An arginine on one strand of the target, an acetyltransferase, lies where the heavy and light chains of an antibody Fv meet. Beside it are a hydrophobic patch and a short helix bearing tyrosines. All structures and binding effects described here are computed, not measured.

Target: MIKWLRRKILGIPHNDFHPTAWIHGDPVIGKGVYIGGYSIVNAKGVEVRIGDHCDIASFVSINSADSHKRCIGLSKDIDRKPIVLEKNVFVGSHVVIKGGAHIGEHSVVASGCVVDGVRIPPYSLIFGNPMQVREGYYKEKVRGQ

Starting antibody: VH: QVQLQQSGAELVKPGASVKLSCKASGYTSDFVIYYWVKQRPGQGLEWIGEILTFDDVTNFNEKFKSKATLTVDKSSSTAYMQLSSLTSEDSAVYYCTRWNNPPYWGQGTLVTVSA VL: DIQMTQSPASLSVSVGETVTITCRASENVNKNLAWYQQKQGKSPQLLVYAASYLGDGVPSRFSGSGSGTQYSLKINSLQSEDFGSYYCQHNYKVTITFGGGTKLEIK

In silico complex, binder last:
Amino acid sequence: MIKWLRRKILGIPHNDFHPTAWIHGDPVIGKGVYIGGYSIVNAKGVEVRIGDHCDIASFVSINSADSHKRCIGLSKDIDRKPIVLEKNVFVGSHVVIKGGAHIGEHSVVASGCVVDGVRIPPYSLIFGNPMQVREGYYKEKVRGQ
Amino acid sequence: QVQLQQSGAELVKPGASVKLSCKASGYTSDFVIYYWVKQRPGQGLEWIGEILTFDDVTNFNEKFKSKATLTVDKSSSTAYMQLSSLTSEDSAVYYCTRWNNPPYWGQGTLVTVSA
Amino acid sequence: DIQMTQSPASLSVSVGETVTITCRASENVNKNLAWYQQKQGKSPQLLVYAASYLGDGVPSRFSGSGSGTQYSLKINSLQSEDFGSYYCQHNYKVTITFGGGTKLEIK
């Protein structure tokens, strides 16, 4: 099926990634980025940046918004926090990246991880829910190339 | 639940090598960290090193980098640690741990190095 | 390497008492901290992971707390089966380290 036809049938806004990937708002996306099927990038109302050569696998949620307080009546507003993926970040399938997350370069987010809205150093291994971080996991392997 | 079965006790001579095994059952993840821990009699716990099954990256405590070699047979879900050039300082219980949140521990393997 | 300073080194207490064991990291471990119980002759058993989550089957009298460099394990209403050694462990950096341990003995 031609990409533009699949998006039109599904009501998905046009983008240059997988036919089933959803991009909301205007994220800043670097060169050589891959975004897999059924993944969403929500940059509505706040900055979301994806650095050069990031690989985003399938069923990933990069979601700057949290509406639960508005939904249940604790607030009138949706919480929105920026997200930054630095260059060469790998994001495995079924990962959730929460608003406020800043993932340092050359890091790996393992499949199924829920990434907290915090700053994570470069070259990290990031996994699990609750999130676990191994800072510098790839530093000597990558820089020793 | 995940279970880790370690190989049996070893009695070895100084200068020899030993290869310990750690077989995992009850899981299907391709993302697992196997790490190994040394405990000498009456002593605390000391991390040796680990292997990530996702990309076969290994990382070691510098103290053990020349002592231990880590491998994984993914088809049998079995992690291995080889200890080389054994001395009396290597006599200890060695635990394997499988970490993919939360961690699981094996029962330990006693290694005795005796002249 | 991150140094883990565990205190007290030993504790002599009675059944039914409440105890708190502390673990101080030389730098921020960002809640990447686990607590283990080890009975003599047995492997360590997970009590708490990610600073505050109980392992499967761990009694609710155990609880973990803390952030940054300061972490605690609390045992309410101590039972006879709770005596043994306790270890904290961080896994924040590529090198994992354990605390020196706390031996919990019957008074």
């Amino acid at each position: 099926m031609i990409k533009w036809l699949r998006r039109k049938i599904l009501g998905i806004p046009h983008n240059d990634f997988h036919p089933t990937a959803w991009i909301h708002g205007d994220p800043v996306i670097g060169k050589g980025v891959y975004i897999g099927g059924y993944s969403i990038v929500n940059a509505k109302g706040v900055e979301v940046r994806i650095g050069d050569h990031c690989d985003i696998a399938s069923f990933v949620s990069i979601n700057s918004a949290d509406s639960h307080k508005r939904c249940i009546g604790l607030s009138k507003d949706i919480d929105r926090k920026p997200i930054v993926l630095e260059k060469n970040v790998f994001v495995g399938s079924h990962v959730v990246i929460k608003g406020g997350a800043h993932i340092g370069e050359h890091s790996v987010v393992a499949s199924g991880c829920v990434v907290d809205g915090v700053r994570i150093p470069p070259y990290s291994l990031i996994f699990g829910n609750p999130m676990q971080v191994r800072e510098g996991y790839y530093k000597e392997k990558v820089r020793g190339q | 639940q995940v279970q880790l079965q370690q190989s049996g006790a070893e009695l070895v001579k100084p200068g020899a090598s030993v290869k310990l095994s750690c077989k995992a059952s009850g899981y299907t993840s391709d993302f697992v960290i196997y790490y190994w821990v040394k405990q000498r009699p009456g002593q605390g716990l000391e991390w040796i090193g680990e292997i990530l099954t996702f990309d076969d990256v290994t990382n070691f405590n510098e103290k053990f980098k020349s002592k231990a070699t880590l491998t994984v047979d993914k088809s049998s879900s079995t992690a291995y640690m080889q200890l080389s050039s054994l001395t009396s300082e290597d006599s200890a219980v060695y635990y394997c741990t499988r970490w993919n949140n939360p961690p699981y521990w094996g029962q330990g393997t006693l290694v005795t190095v005796s002249a | 390497d991150i140094q883990m300073t565990q205190s007290p080194a030993s504790l002599s207490v009675s059944v039914g008492e409440t105890v708190t064991i502390t673990c101080r990291a030389s730098e921020n471990v960002n809640k990447n901290l686990a607590w283990y119980q080890q009975k003599q002759g047995k492997s360590p058993q997970l009590l708490v992971y990610a600073a505050s989550y109980l392992g499967d089957g761990v009694p609710s009298r155990f609880s973990g707390s803390g952030s940054g460099t300061q972490y605690s394990l609390k045992i309410n209403s101590l039972q006879s089966e709770d005596f043994g050694s306790y270890y904290c462990q961080h896994n924040y950096k590529v090198t994992i380290t354990f605390g020196g341990g706390t031996k919990l003995e019957i008074k």

Residues are numbered sequentially along each chain. Antibody residues are marked heavy or light, and all others are the target's. Initially that arginine, Arg134, forms a salt bridge with heavy Glu50 and hydrogen bonds with the backbone of light CDR3. Each variant is made from and compared with the incumbent, the best design so far.

## Variant 1

Problem: What follows from changing heavy aspartate 55 to asparagine and light valine 94 to isoleucine?

Solution: Predicted affinity falls sharply, and the complex cannot be modelled reliably. Heavy Asp55 had hydrogen-bonded to Tyr138, while light Val94 lay against Tyr137 and bonded through its backbone to Arg134 and Glu135. Lost charge or added bulk could be responsible.

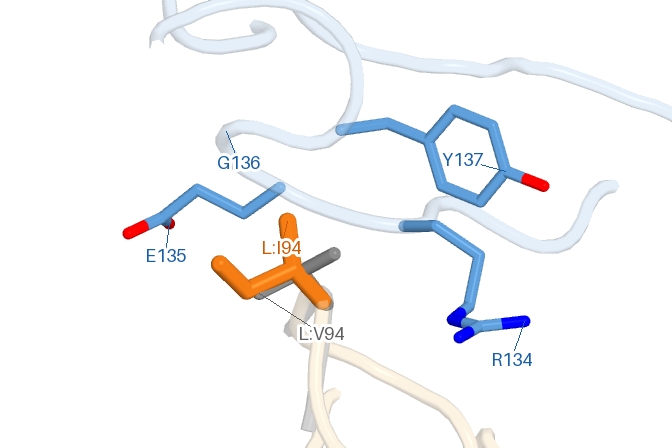
Light valine 94 to isoleucine near Arg134, Glu135 and Tyr137, with the old side chain gray, the new one orange and the target blue. Each close-up shows one of several predicted models, with close polar atoms joined by dashes; the text goes by what most predictions agree on, which may be fewer bonds.

## Variant 2

Problem: How does the design fare with light asparagine 32 to leucine and light tyrosine 49 to phenylalanine?

Solution: It is a far poorer predicted binder, with no dependable placement. Light Asn32, in CDR1, had touched Gln132 and hydrogen-bonded to the Val133 backbone, which a leucine side chain cannot do. That seems the likelier cause, since light Tyr49 only grazed Pro130.

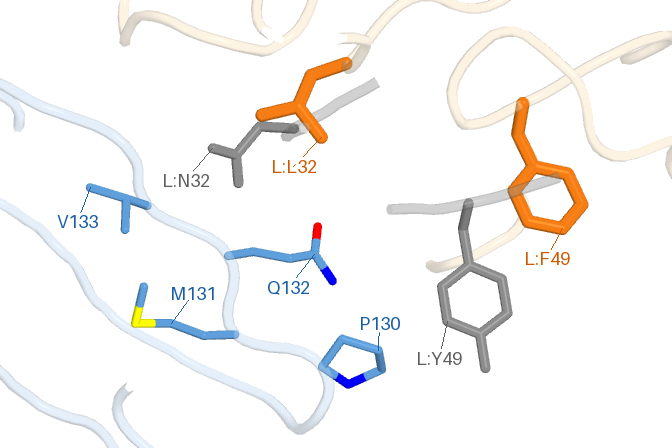
Light asparagine 32 to leucine and tyrosine 49 to phenylalanine, near Pro130, Gln132 and Val133.

## Variant 3

Problem: What about heavy aspartate 55 to glutamate with heavy asparagine 101 to leucine?

Solution: The pair is expected to hurt. Heavy Glu55 still bonds to Tyr138, but heavy Leu101 cannot keep the hydrogen bond to the Pro130 backbone. Heavy Leu52 also leaves Leu125, and heavy Val57 leaves Tyr137 and Tyr138, perhaps because the longer acid shifts CDR2.

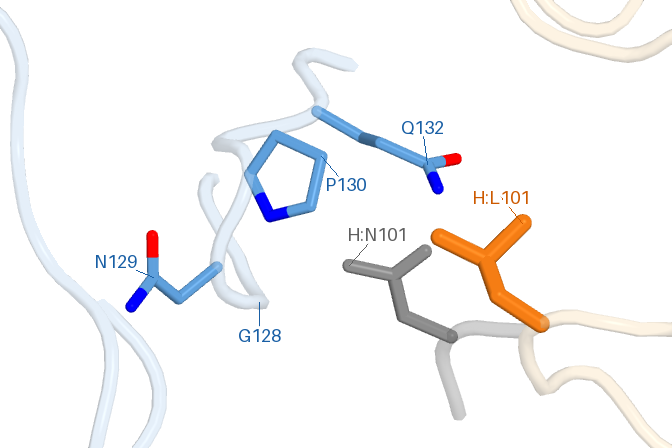
Heavy asparagine 101 to leucine, near Asn129, Pro130 and Gln132.

## Variant 4

Problem: In the light chain, what comes of asparagine 32 to arginine, alanine 50 to asparagine and lysine 93 to arginine?

Solution: The calculation strongly disfavors them and finds no trustworthy complex. Light Ala50 had only brushed Pro130 and Gln132, while light Lys93 had a salt bridge with Glu135. Arginine preserves that positive charge, so suspicion falls again on losing light Asn32, though no mutation is isolated.

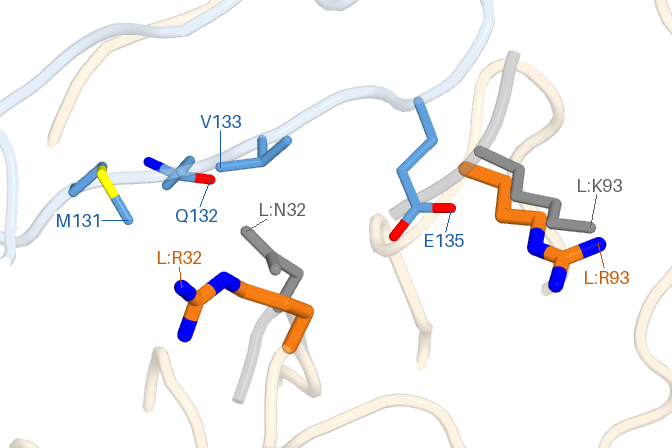
Light lysine 93 to arginine and asparagine 32 to arginine, near Gln132, Val133 and Glu135.

## Variant 5

Problem: What is the effect of heavy glutamate 50 to aspartate and light tyrosine 92 to leucine?

Solution: Predicted affinity holds about level, so the incumbent stays. The shorter acid keeps the Arg134 salt bridge and Tyr137 hydrogen bond, and heavy Tyr35 gains a bond to Arg134. Light Leu92 rests against Glu135 instead of Val133 and retains its backbone bond to Glu135, which needs no particular side chain.

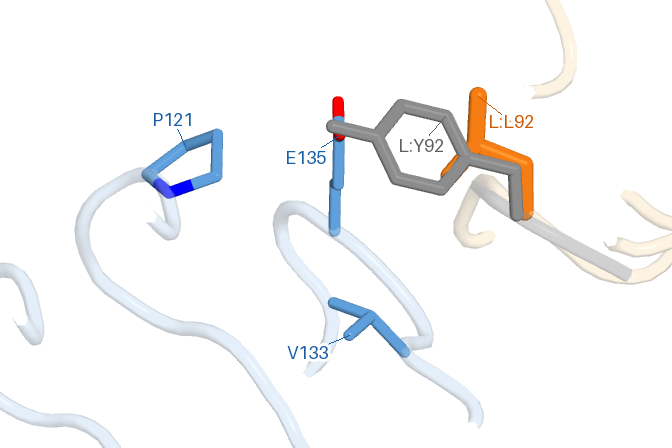
Light tyrosine 92 to leucine, near Val133 and Glu135.

## Variant 6

Problem: How do heavy tryptophan 99 to leucine and light tyrosine 92 to phenylalanine compare?

Solution: They are expected to make little difference, and neither is kept. Heavy Leu99, in CDR3, gives up the tryptophan's contact with Phe127 and merely skims Arg134, while light Phe92 behaves as leucine did. Phe127 also has heavy Phe31 and Ile33 as partners, which may cushion the loss.

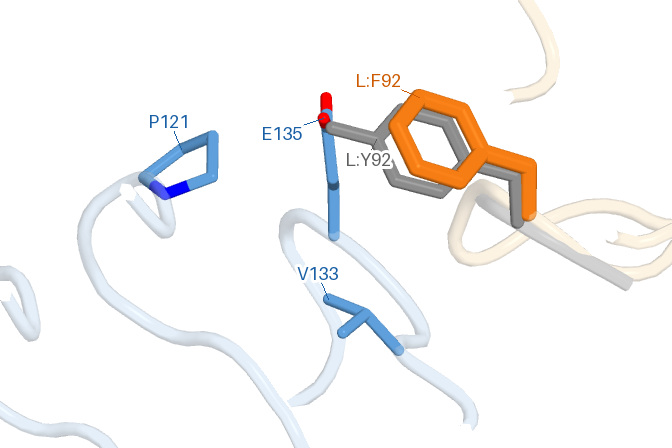
Light tyrosine 92 to phenylalanine, near Val133 and Glu135.

## Variant 7

Problem: What happens when the heavy chain takes leucine 52 to tryptophan, aspartate 55 to valine and tryptophan 99 to isoleucine?

Solution: This is expected to be a much weaker binder, and its position is unresolved. Heavy Leu52 had nestled against Leu125 and Tyr137, where tryptophan may be too large. Valine cannot hydrogen-bond to Tyr138 as aspartate did, and the tryptophan that met Phe127 is gone too.

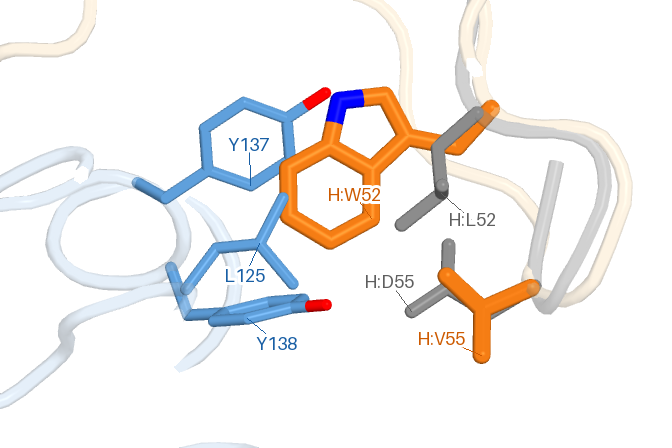
Heavy leucine 52 to tryptophan and aspartate 55 to valine, laid onto the incumbent's pose near Leu125, Tyr137 and Tyr138.

## Variant 8

Problem: Where do heavy aspartate 55 to isoleucine and heavy asparagine 101 to arginine lead?

Solution: Predicted affinity drops steeply, with no credible binding arrangement. The small polar side chains that bonded to Tyr138 and the Pro130 backbone are replaced, one by a hydrocarbon and one by a long cation. Either mismatch might explain it.

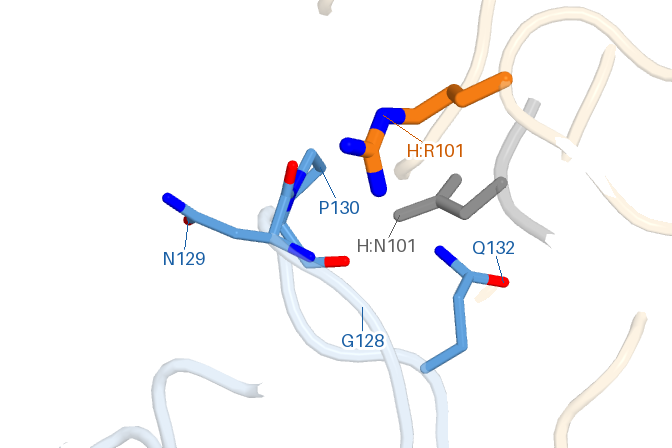
Heavy asparagine 101 to arginine, laid onto the incumbent's pose near Asn129, Pro130 and Gln132.

## Variant 9

Problem: What results from heavy tryptophan 99 to leucine, light lysine 31 to asparagine and light lysine 93 to arginine?

Solution: The combination is expected to hurt badly, and again the docking is uncertain. The old contacts hardly explain this, since heavy Leu99 was tolerated in variant 6 and light Lys31 had no lasting contact. Light Arg93 also appeared in variant 4, so its bulkier tip may fit poorly beside Glu135.

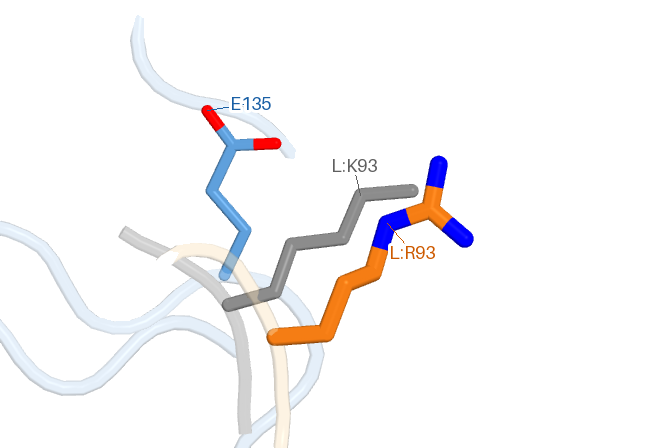
Light lysine 93 to arginine, near Glu135.

## Variant 10

Problem: What do heavy asparagine 59 to glutamine and light tyrosine 92 to leucine bring?

Solution: This is a better predicted binder and becomes the incumbent, carrying both mutations. Heavy Asn59, in CDR2, scarcely reached Tyr137, whereas the longer glutamine lies against it and hydrogen-bonds to its backbone. That plausibly offsets the contacts heavy Val57 loses with Tyr137 and Tyr138. Light Leu92 again settles against Glu135.

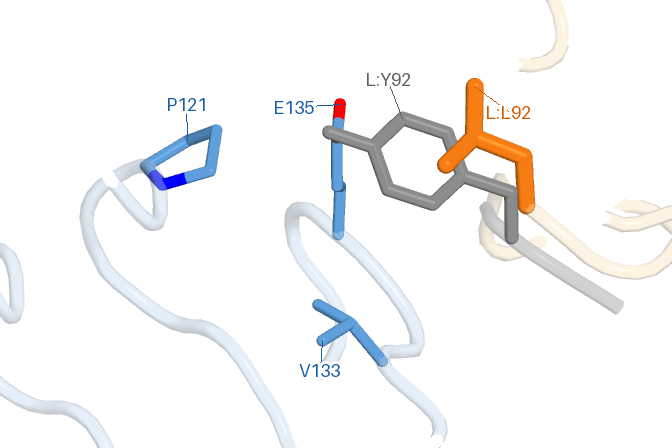
Light tyrosine 92 to leucine, near Val133 and Glu135.

## Variant 11

Problem: What follows from heavy proline 102 to leucine, light asparagine 91 to phenylalanine and light valine 94 to threonine?

Solution: Predicted affinity rises, and all three are carried forward. Light Phe91 trades a hydrogen bond to Gln132 for packing, and heavy Trp99 now bonds to Gln132. Light Thr94, about valine's size, keeps the backbone bond to Arg134 and adds contact with Tyr137. Heavy Val57 regains both tyrosines, although light Lys93 loses its salt bridge. Heavy position 102 has no persistent contact before or after, and the credit cannot be divided.

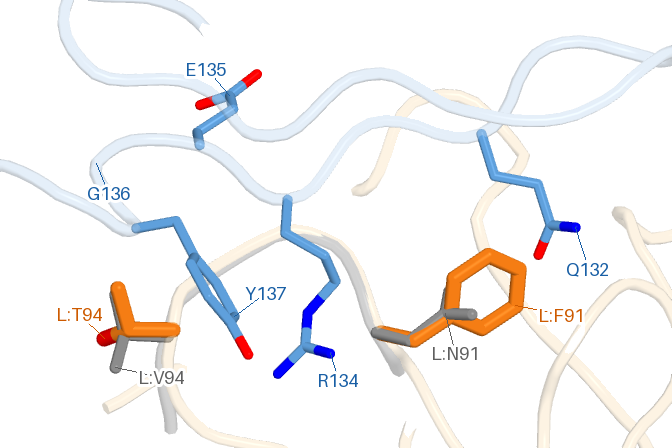
Light valine 94 to threonine and asparagine 91 to phenylalanine, near Gln132, Arg134 and Tyr137.

## Variant 12

Problem: How does the incumbent respond to heavy valine 32 to serine and heavy glutamine 59 to asparagine?

Solution: The calculation has no real preference, so the incumbent remains. Heavy position 32 stays out of regular contact, and heavy Asn59 loses the Tyr137 backbone bond, only brushing Tyr137 and Lys141. That bond appears dispensable here, unless the serine compensates indirectly.

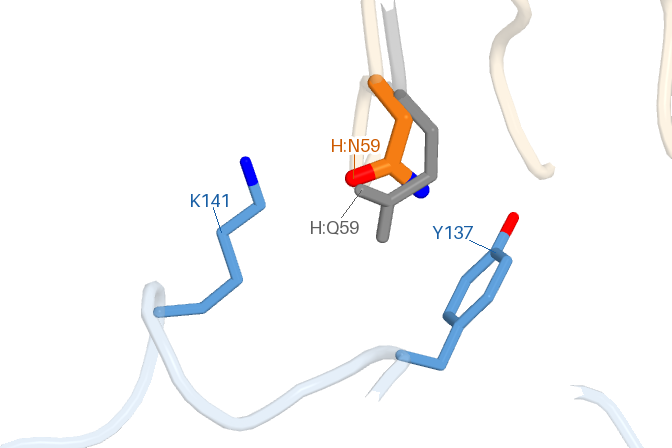
Heavy glutamine 59 to asparagine, near Tyr137 and Lys141.

## Variant 13

Problem: What about light tyrosine 49 to methionine, in the framework, with light tyrosine 53 to asparagine, in CDR2?

Solution: They are expected to help, and both enter the new incumbent. Neither tyrosine held a steady contact in the preceding design, and of the replacements only light Met49 grazes the target, at Gln132. The gains lie elsewhere: heavy Phe54 meets Val108, and heavy Asn101 bonds to the Asn129 backbone. Heavy Val57 loses Tyr137 and light Thr94 loses Gly136, suggesting that removing the rings lets the antibody resettle.

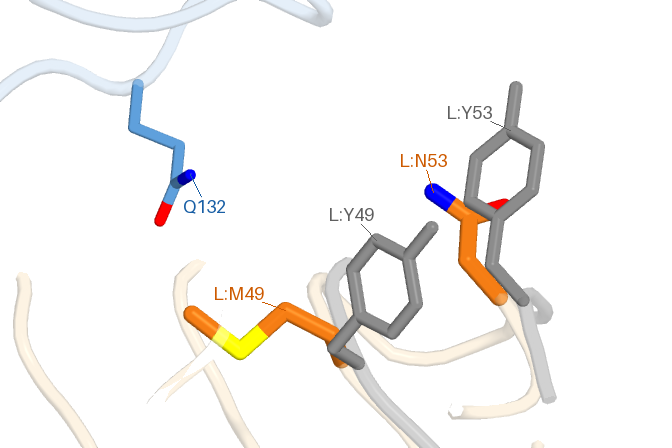
Light tyrosine 49 to methionine and tyrosine 53 to asparagine, near Gln132.

## Variant 14

Problem: What comes of heavy phenylalanine 31 to arginine and light threonine 94 to isoleucine?

Solution: A far weaker binder is expected. Heavy Phe31, in CDR1, covered Ala110, Leu125 and Phe127, while the charged arginine contacts only Ser111. Light Ile94 keeps threonine's contacts, and the light Lys93 salt bridge returns. Uncovering the hydrophobic patch is therefore the likelier cause, though light Ile94 also featured in variant 1.

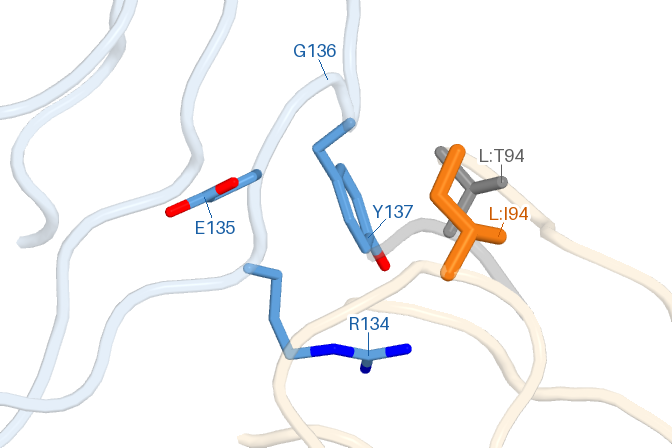
Light threonine 94 to isoleucine, near Arg134, Gly136 and Tyr137.

## Variant 15

Problem: What is the effect of heavy glutamine 59 to asparagine with light methionine 49 to tyrosine?

Solution: The calculation disfavors the pair. The Tyr137 backbone bond goes, heavy Ile33 leaves Phe127, and the heavy-chain contacts with Val108 and Asn129 gained in variant 13 vanish. Because heavy Asn59 was tolerated in variant 12, the restored light Tyr49 is the stronger suspect, probably acting indirectly.

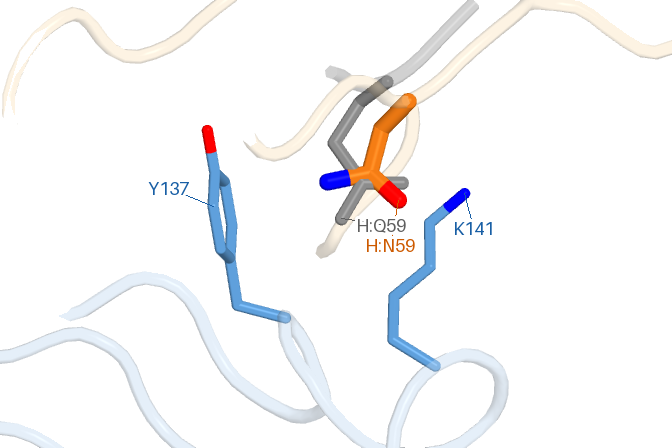
Heavy glutamine 59 to asparagine, near Tyr137 and Lys141.

## The resulting design

Variant 13 is the best overall, a far better predicted binder than the start, with a confidently modelled interface. It carries heavy Gln59 and Leu102, and light Met49, Asn53, Phe91, Leu92 and Thr94.

Final antibody: VH: QVQLQQSGAELVKPGASVKLSCKASGYTSDFVIYYWVKQRPGQGLEWIGEILTFDDVTQFNEKFKSKATLTVDKSSSTAYMQLSSLTSEDSAVYYCTRWNNLPYWGQGTLVTVSA VL: DIQMTQSPASLSVSVGETVTITCRASENVNKNLAWYQQKQGKSPQLLVMAASNLGDGVPSRFSGSGSGTQYSLKINSLQSEDFGSYYCQHFLKTTITFGGGTKLEIK

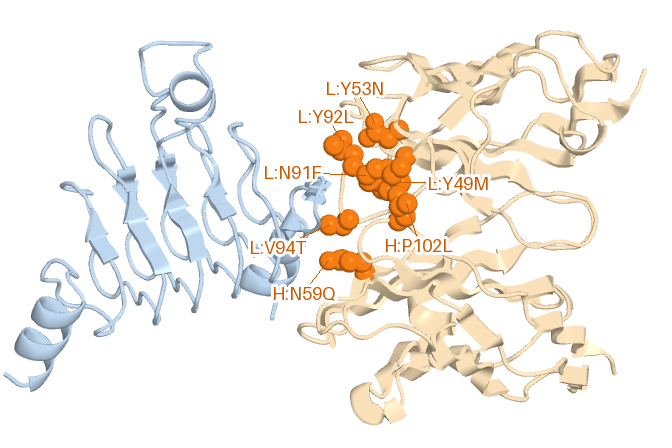
The final complex, with the target pale blue, the antibody pale orange and side chains that differ from the start as orange spheres.

## What the target wants

The predictions favor an acid at heavy 50 for Arg134, with light CDR3 offering its backbone to Arg134 and Glu135. They favor hydrophobic cover from heavy Phe31, Ile33, Leu52 and Phe54 over the patch around Val108, Leu125 and Phe127. Small hydrogen-bonding side chains suit the polar partners: heavy Asp55 for Tyr138, heavy Asn101 for the loop around Asn129, and light Asn32, which initially bonds to Val133.

Heavy Gln59 and light Phe91, Thr94 and Met49 accompany predicted gains, while light 92 tolerates leucine or phenylalanine. The calculations argue against arginine at heavy 31 or light 93, isoleucine at light 94, and replacing heavy Asp55, heavy Asn101 or light Asn32. Every mutation came with others, so these preferences remain inferences.